The target was an immunity 8 family protein from Actinomycetes: MRAVLRSAHSSDVDLDTYEPEDPTDDGVWVSLMVGPADGPGEESFDVLVCTPLWLRRVVTEQGPRVGRHHLIVEPLDLGVAVDFLRNQINSVEGPDWPTVGEKIARLGYWEFEDYRPRP

The starting binder was a nanobody (VHH): QVQLQESGGGLVQPGGSLRLSCSASGSLSSFSLVGWYRQALGKQRELVANIRRSGYTEYIDSVKGRFTISRDNAKNMVYLQMNSLKPEDTAVYFCNAGRFIRGYGYPESDYWGQGTQVTVSS

The two are predicted to dock like this:
């Protein structure tokens, strides 16, 4: 089973038109919709696309930060970032969807991360 | 607020088939997980089957090979095809839908239908 990136969006900006005021100091949450190549379904994986200067400012103001699910870029170009993520995601394979999803969760915050079935 | 409505329950003889349907009042594609639960008289509600937005399905052992869950996001419908029905399948069947937040072990929001009765008797 192989993964495919179907689409990307952000609740904060329009990925197709967004231009940062300062492309060296920005951070944008991107939701990646990823599914099995052999079916129409998808699940979400969220990545914070951000710059080193943005990270420095946040850490200076707020203290230590766990860096999981960040894509660090310079400058911030959401089209380039999504293309990079597509190449990473589309290379992922596994025996079943949960296994593929766990591998992609290394890149983005998976909606099924830490999921436990209801009793 | 989302509302779920089940249909397709009824009385059937052992070995028979029924197809349960669940309609959602909102976009079904936004739900991470949709499933069917059942509750027999005097027993706890139990999972029967679920289906993720990815299409990945899980079934309890007692229904594997006999029941099939599916979702049609275009029609905002979830189905449970029940074949080779047995008296022990007699229960009220409930549709459930939920959304997950990042790293949350359970659905952030969780919606239940009113239930539909399935009775398998000779």
């Amino acid at each position: 089973m192989r993964a495919v990136l179907r689409s990307a969006h952000s609740s904060d900006v329009d990925l197709d038109t967004y231009e940062p005021e300062d492309p060296t100091d920005d951070g944008v949450w991107v939701s990646l919709m990823v599914g099995p190549a052999d079916g129409p379904g998808e699940e979400s994986f969220d990545v914070l696309v951000c710059t080193p200067l943005w990270l420095r400012r946040v850490v200076t103001e707020q203290g230590p930060r766990v860096g999981r699910h960040h894509l660090i870029v310079e400058p911030l170009d959401l089209g380039v970032a999504v293309d990079f993520l597509r190449n990473q995601i589309n290379s992922v394979e596994g025996p079943d969807w949960p296994t593929v999803g766990e591998k992609i969760a290394r890149l983005g915050y998976w909606e099924f991360e830490d999921y436990r079935p209801r009793p | 607020q989302v509302q779920l409505q089940e249909s397709g329950g009824g009385l059937v003889q052992p070995g028979g088939s029924l197809r349960l349907s669940c309609s959602a009042s909102g976009s079904l594609s936004s739900f991470s997980l949709v499933g069917w639960y059942r509750q027999a008289l005097g027993k706890q509600r139990e999972l029967v089957a679920n289906i993720r937005r990815s299409g990945y399905t899980e079934y309890i052992d007692s229904v594997k090979g006999r029941f099939t869950i599916s979702r049609d996001n275009a029609k905002n419908m979830v189905y449970l095809q029940m074949n080779s029905l047995k008296p022990e399948d007699t229960a009220v069947y409930f549709c459930n839908a939920g959304r997950f937040i990042r790293g949350y072990g359970y659905p952030e929001s969780d919606y239940w239908g009113q239930g539909t009765q399935v009775t398998v008797s000779s």

The site combined the target's acidic E42, E43 and D46, a helical patch at W97 and P98, and a loop from Y109 to P119 rich in aromatic and charged side chains. All three CDR loops of the nanobody touched it. Residues are numbered sequentially along each chain, not by an antibody scheme, and belong to the nanobody unless assigned to the target.

Binding was never measured: every structure and outcome here came from computational prediction. Each variant was built on, and compared with, the best design so far, called the incumbent.

## Variant 1: positions 32 and 53

S32->P in CDR1 and R53->G in CDR2 were together predicted to stabilize the complex, and this variant became the incumbent. P32 still packed against target F112, and G53 kept the backbone hydrogen bond to target E42. The serine's hydrogen bond and the arginine's salt bridge to target E111 both disappeared, as did packing on target E42. These losses did not explain the gain; rigid proline and flexible glycine may have suited the loop shapes.

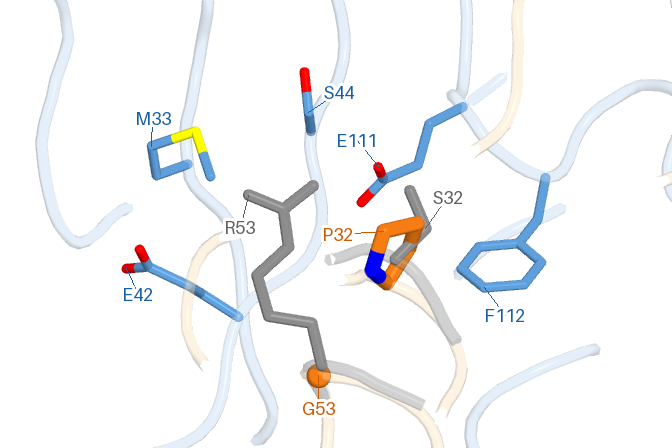
S32->P and R53->G near target E42, E111 and F112, with old side chains in gray, new ones in orange and target residues in blue. Each close-up shows one of several predicted models, with close polar atoms joined by dashes; a bond that most other predictions lack is treated as absent in the text.

## Variant 2: position 52

R52->Y in CDR2 was predicted to destabilize the complex severely. Arginine had lain against target E43 and F112, whereas the tyrosine variant had no reliable binding pose. A flexible, positive side chain probably suited this acidic and aromatic neighborhood better than a stiff, neutral ring.

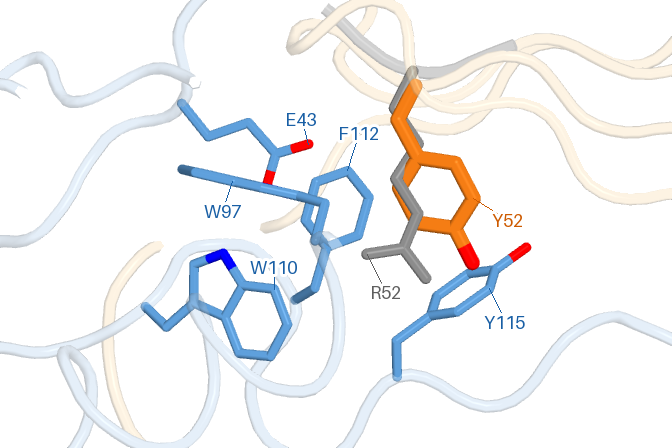
R52->Y beside target E43, F112 and Y115.

## Variant 3: positions 58 and 102

Pairing E58->L in CDR2 with R102->H in CDR3 was predicted to destabilize the complex. L58 gained packing on target P117, which glutamate had only grazed. R102 had formed a salt bridge with target D46 and packed on target Y109, but histidine scarcely reached either. Y106 also lost contact with target R116. Neither replacement could be blamed individually.

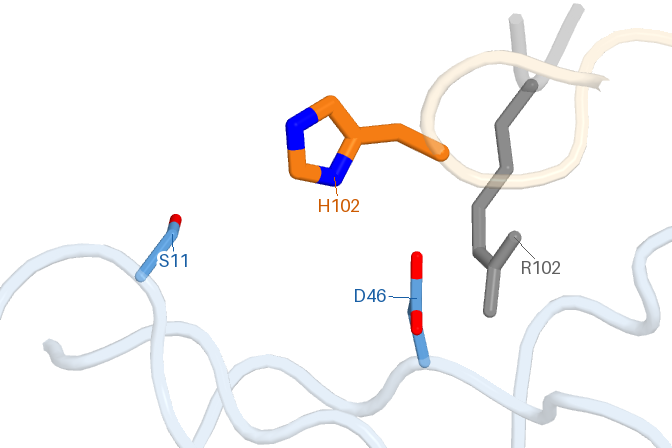
R102->H near target S11 and D46, with the old binder laid onto the new pose.

## Variant 4: position 33

A large predicted destabilization followed L33->A in CDR1. Leucine had packed against target Y115, while alanine touched target F112 instead. Y37 gained a hydrogen bond to the backbone of target R118, and Y106 left target R116. A methyl group was probably too small to fill the space beside the target's aromatic rings.

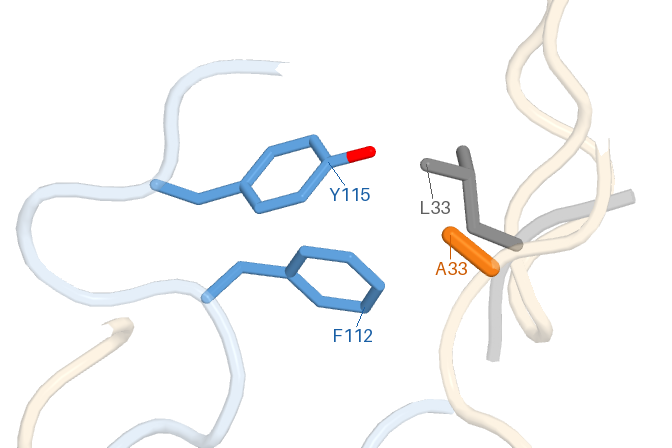
L33->A beside target F112 and Y115.

## Variant 5: positions 52 and 107

R52->Y, now with P107->L in CDR3, was again predicted to destabilize the complex greatly. No dependable pose emerged to replace the arginine's packing on target E43 and F112. P107 had only brushed target R118, and the tyrosine alone had already been enough to cause such a drop.

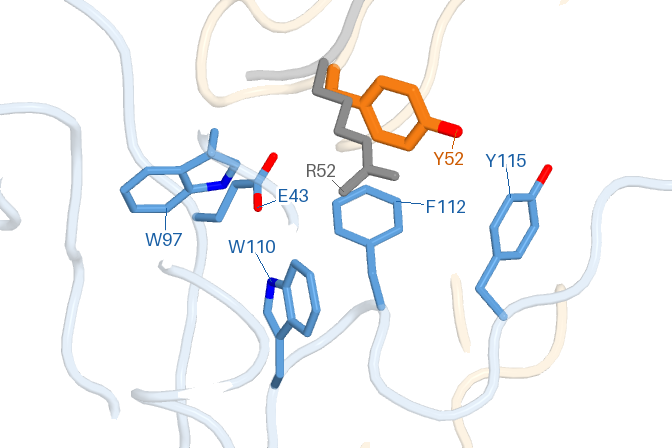
R52->Y among target E43, W97, F112 and Y115.

## Variant 6: position 98

G98->V in CDR3 was predicted to stabilize the complex and was carried forward. Neither residue made steady contact with the target, so the interface offered no direct explanation. Valine's branched side chain restricts the backbone and may have steadied the base of the loop.

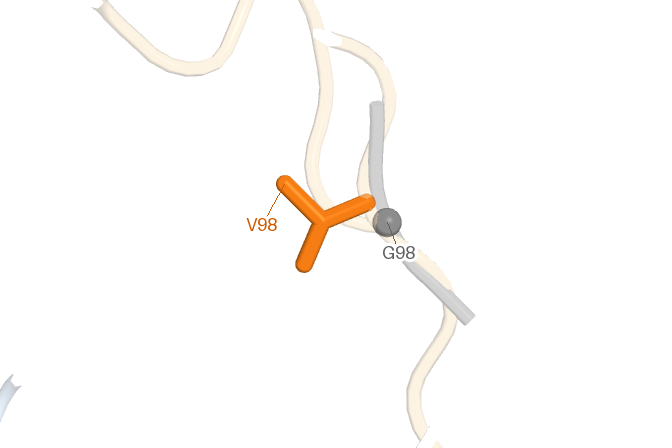
G98->V, with no target residue close enough to be drawn.

## Variant 7: positions 53 and 104

The combination of G53->R and Y104->F in CDR3 was predicted to destabilize the complex. The restored arginine regained its salt bridge to target E111, but the backbone hydrogen bond to target E42 vanished, along with R52's packing on target E43. Position 104 merely traded a faint touch on target D114 for one on target Y109. The salt bridge may not have repaid the disturbance to CDR2.

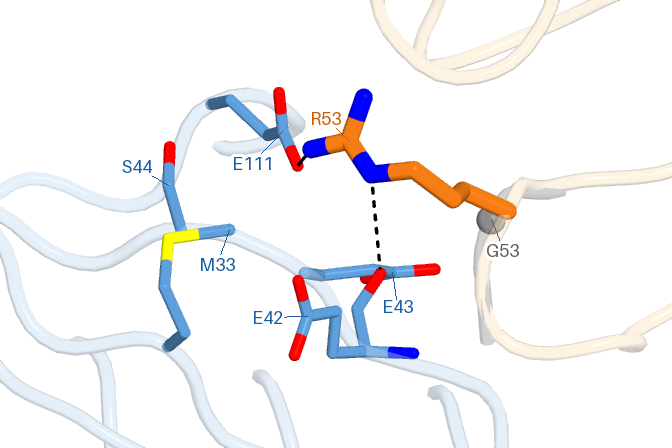
G53->R near target E42, E43 and E111.

## Variant 8: positions 34 and 104

With V34->L in CDR1 and Y104->H, predicted stability was essentially unchanged, and the incumbent stayed. Position 34 had no steady target contact in either form. Tyrosine had skimmed target D114, and histidine was just as loosely placed by target W110 and E111.

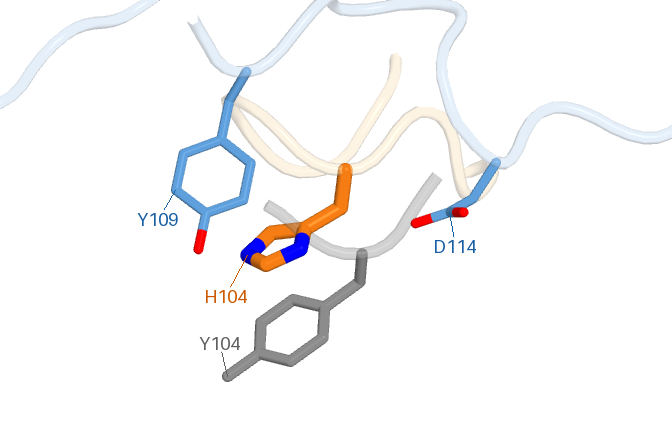
Y104->H near target Y109 and D114.

## Variant 9: position 108

E108->V in CDR3 was predicted neither to stabilize nor to destabilize the complex appreciably, and was not kept. Neither side chain engaged the target steadily, which probably explained why losing the charge mattered little in this incumbent.

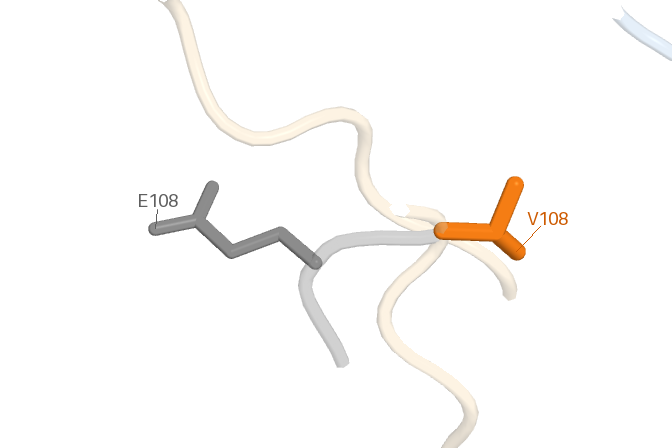
E108->V, with no target residue within drawing range.

## Variant 10: positions 32 and 100

Making P32->G together with F100->L in CDR3 was predicted to destabilize the complex. Proline's packing on target F112 dwindled to a light touch. Leucine retained contact with target F112 and Y115 but lost the phenylalanine's contact with target E111. Although G105 gained a backbone hydrogen bond to target E113, the smaller side chains probably covered this surface less well.

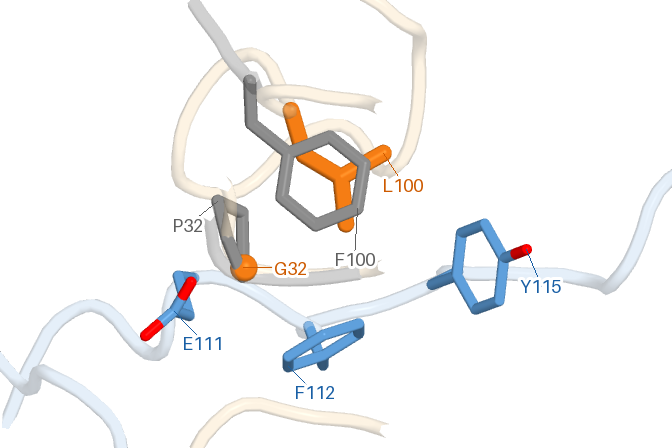
P32->G and F100->L beside target E111, F112 and Y115.

## Variant 11: positions 54 and 102

S54->D in CDR2 plus R102->K was predicted to destabilize the complex sharply. S54 had hydrogen-bonded to target E43, W97 and the backbone of E42, while R102 had packed on target W29 and paired with target D46. The variant yielded no trustworthy pose. Lysine preserved the positive charge, whereas aspartate put a negative one beside the target's glutamates, making repulsion a plausible but untested cause.

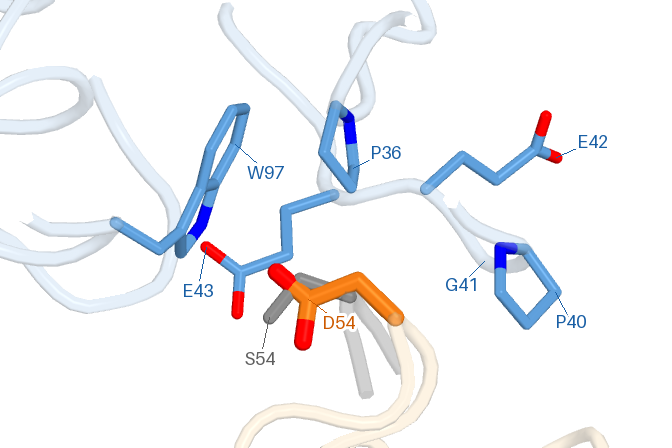
S54->D near target E42, E43 and W97.

## Variant 12: positions 102 and 104

R102->N and Y104->H were jointly predicted to stabilize the complex, giving a new incumbent. N102 gave up the arginine's contacts with target W29 and D46. H104, in contrast, packed on target Y109 and formed a backbone hydrogen bond with target D114, which tyrosine had hardly touched. G105 bonded to the backbone of target E111, and Y37 and N96 hydrogen-bonded to target R118, although L33 lost packing on target F112.

Histidine had made no such contacts in variant 8, so the gain probably depended on context, perhaps because releasing position 102 let CDR3 settle differently.

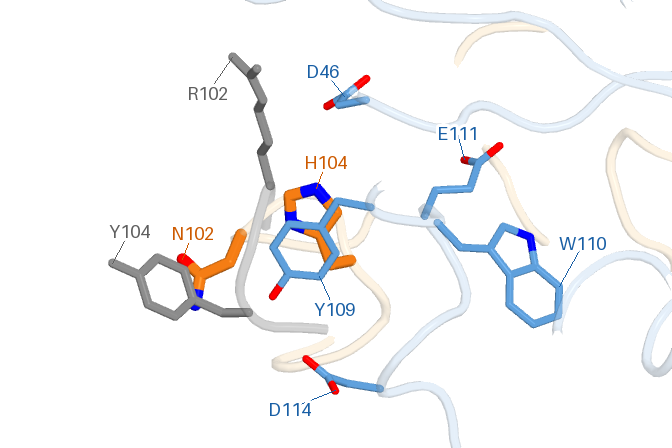
R102->N and Y104->H near target D46, Y109, E111 and D114, with the old binder laid onto the new pose.

## Variant 13: position 105

For G105->T in CDR3, the prediction was a strongly destabilized complex. Glycine's backbone hydrogen bond to target E111 disappeared, and threonine made no steady contact. H104's backbone bond to target D114 and a salt bridge between R52 and target E43 also went, though L33 regained target F112. The loop probably needed glycine's small size or backbone freedom.

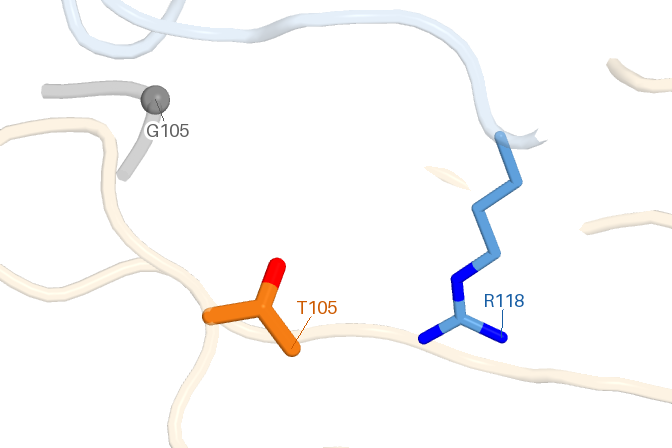
G105->T and target R118, with the old binder laid onto the new pose.

## Variant 14: position 56

Y56->G in CDR2 was predicted to destabilize the complex heavily. The tyrosine ring had rested on target W97 and P98, and without it no convincing pose remained. Aromatic rings pack well against tryptophan and proline, so this contact was likely an anchor.

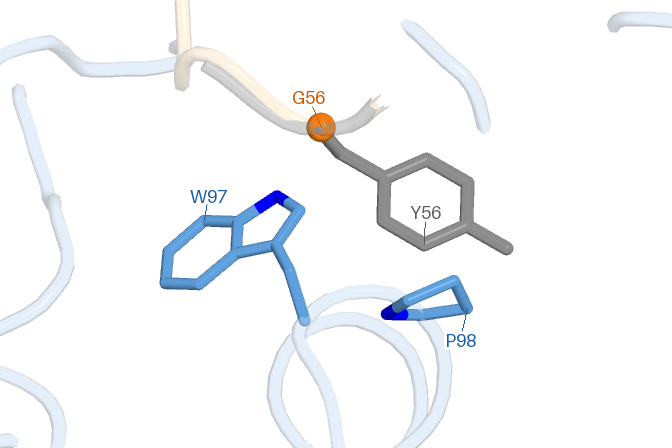
Y56->G beside target W97 and P98.

## Variant 15: positions 53 and 54

G53->L with S54->N brought a steep predicted destabilization. Both positions lost their backbone hydrogen bonds to target E42, which leucine only grazed. Asparagine packed on target P36, G41 and W97 but lacked serine's hydrogen bonds to target E43 and W97. R52 no longer packed on target E43, and Y37 and N96 released target R118. P32, L33 and R45 gained packing elsewhere, yet the larger side chains seemed to have pried the CDR2 turn out of place.

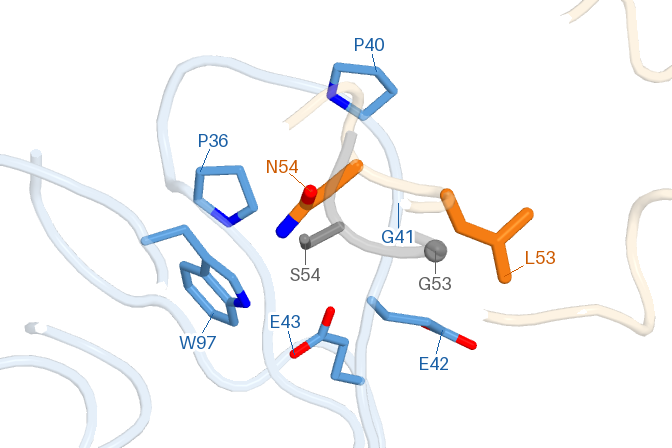
G53->L and S54->N near target P36, G41, E42, E43 and W97.

## Variant 16: positions 52 and 105

R52->Q and G105->P together were predicted to destabilize the complex substantially. Glutamine kept packing on target F112 but lost target Y115, and offered target E43 a hydrogen bond in place of a salt bridge. Proline, which has no backbone NH, packed on target D114 and Y115 instead of bonding to target E111. S54's backbone bond shifted from target E42 to E43, Y37 and N96 lost target R118, and P32 gained packing on target E111. Either replacement could have driven the decline.

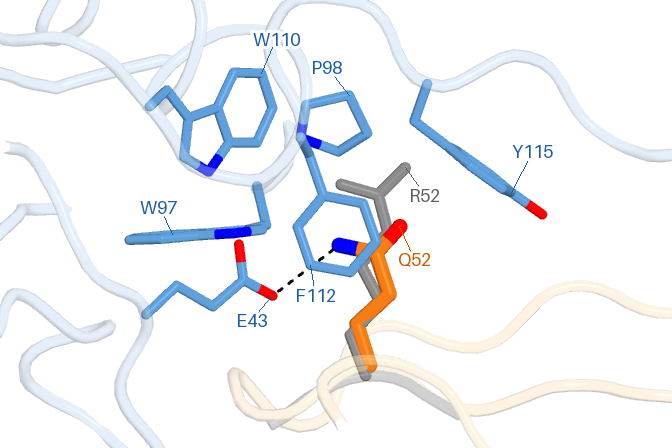
R52->Q among target E43, F112 and Y115.

## The resulting design and the target's preferences

The best design was variant 12, carrying S32->P, R53->G, G98->V, R102->N and Y104->H. It was predicted to form a far more stable complex than the starting nanobody, with a confidently modelled interface.

Its sequence was: QVQLQESGGGLVQPGGSLRLSCSASGSLSSFPLVGWYRQALGKQRELVANIRGSGYTEYIDSVKGRFTISRDNAKNMVYLQMNSLKPEDTAVYFCNAVRFINGHGYPESDYWGQGTQVTVSS

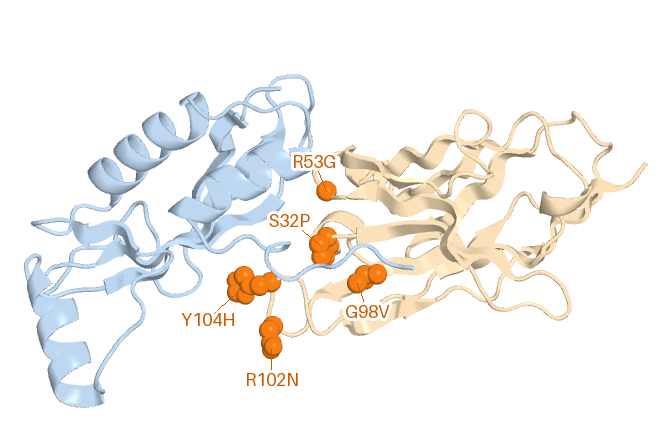
The final complex, with the target in pale blue, the binder in pale orange and side chains that differ from the start as orange spheres.

In CDR2, the predictions favored a long, positive R52 against target E43 and F112, a compact G53 and S54 hydrogen-bonded to the backbone of target E42, and an aromatic Y56 on target W97 and P98. Around target F112 and Y115, they favored the hydrophobic packing of P32, L33 and F100.

In CDR3, they favored V98 for apparently indirect support, and N102 paired with H104, which together with G105 laid the backbone against target D114 and E111. Target R118 was met by hydrogen bonds from Y37 and N96 and salt bridges from E108 and D110, though none of these was shown to be essential.

The predictions argued against shrinking L33 or Y56, putting a ring at 52, or replacing G105. Variants with bulk at 53, or with asparagine or aspartate at 54, also fared poorly, though always alongside another replacement. Salt bridges to target E111 and D46 were dispensable: the favored design gave up both and relied on close packing and backbone hydrogen bonds.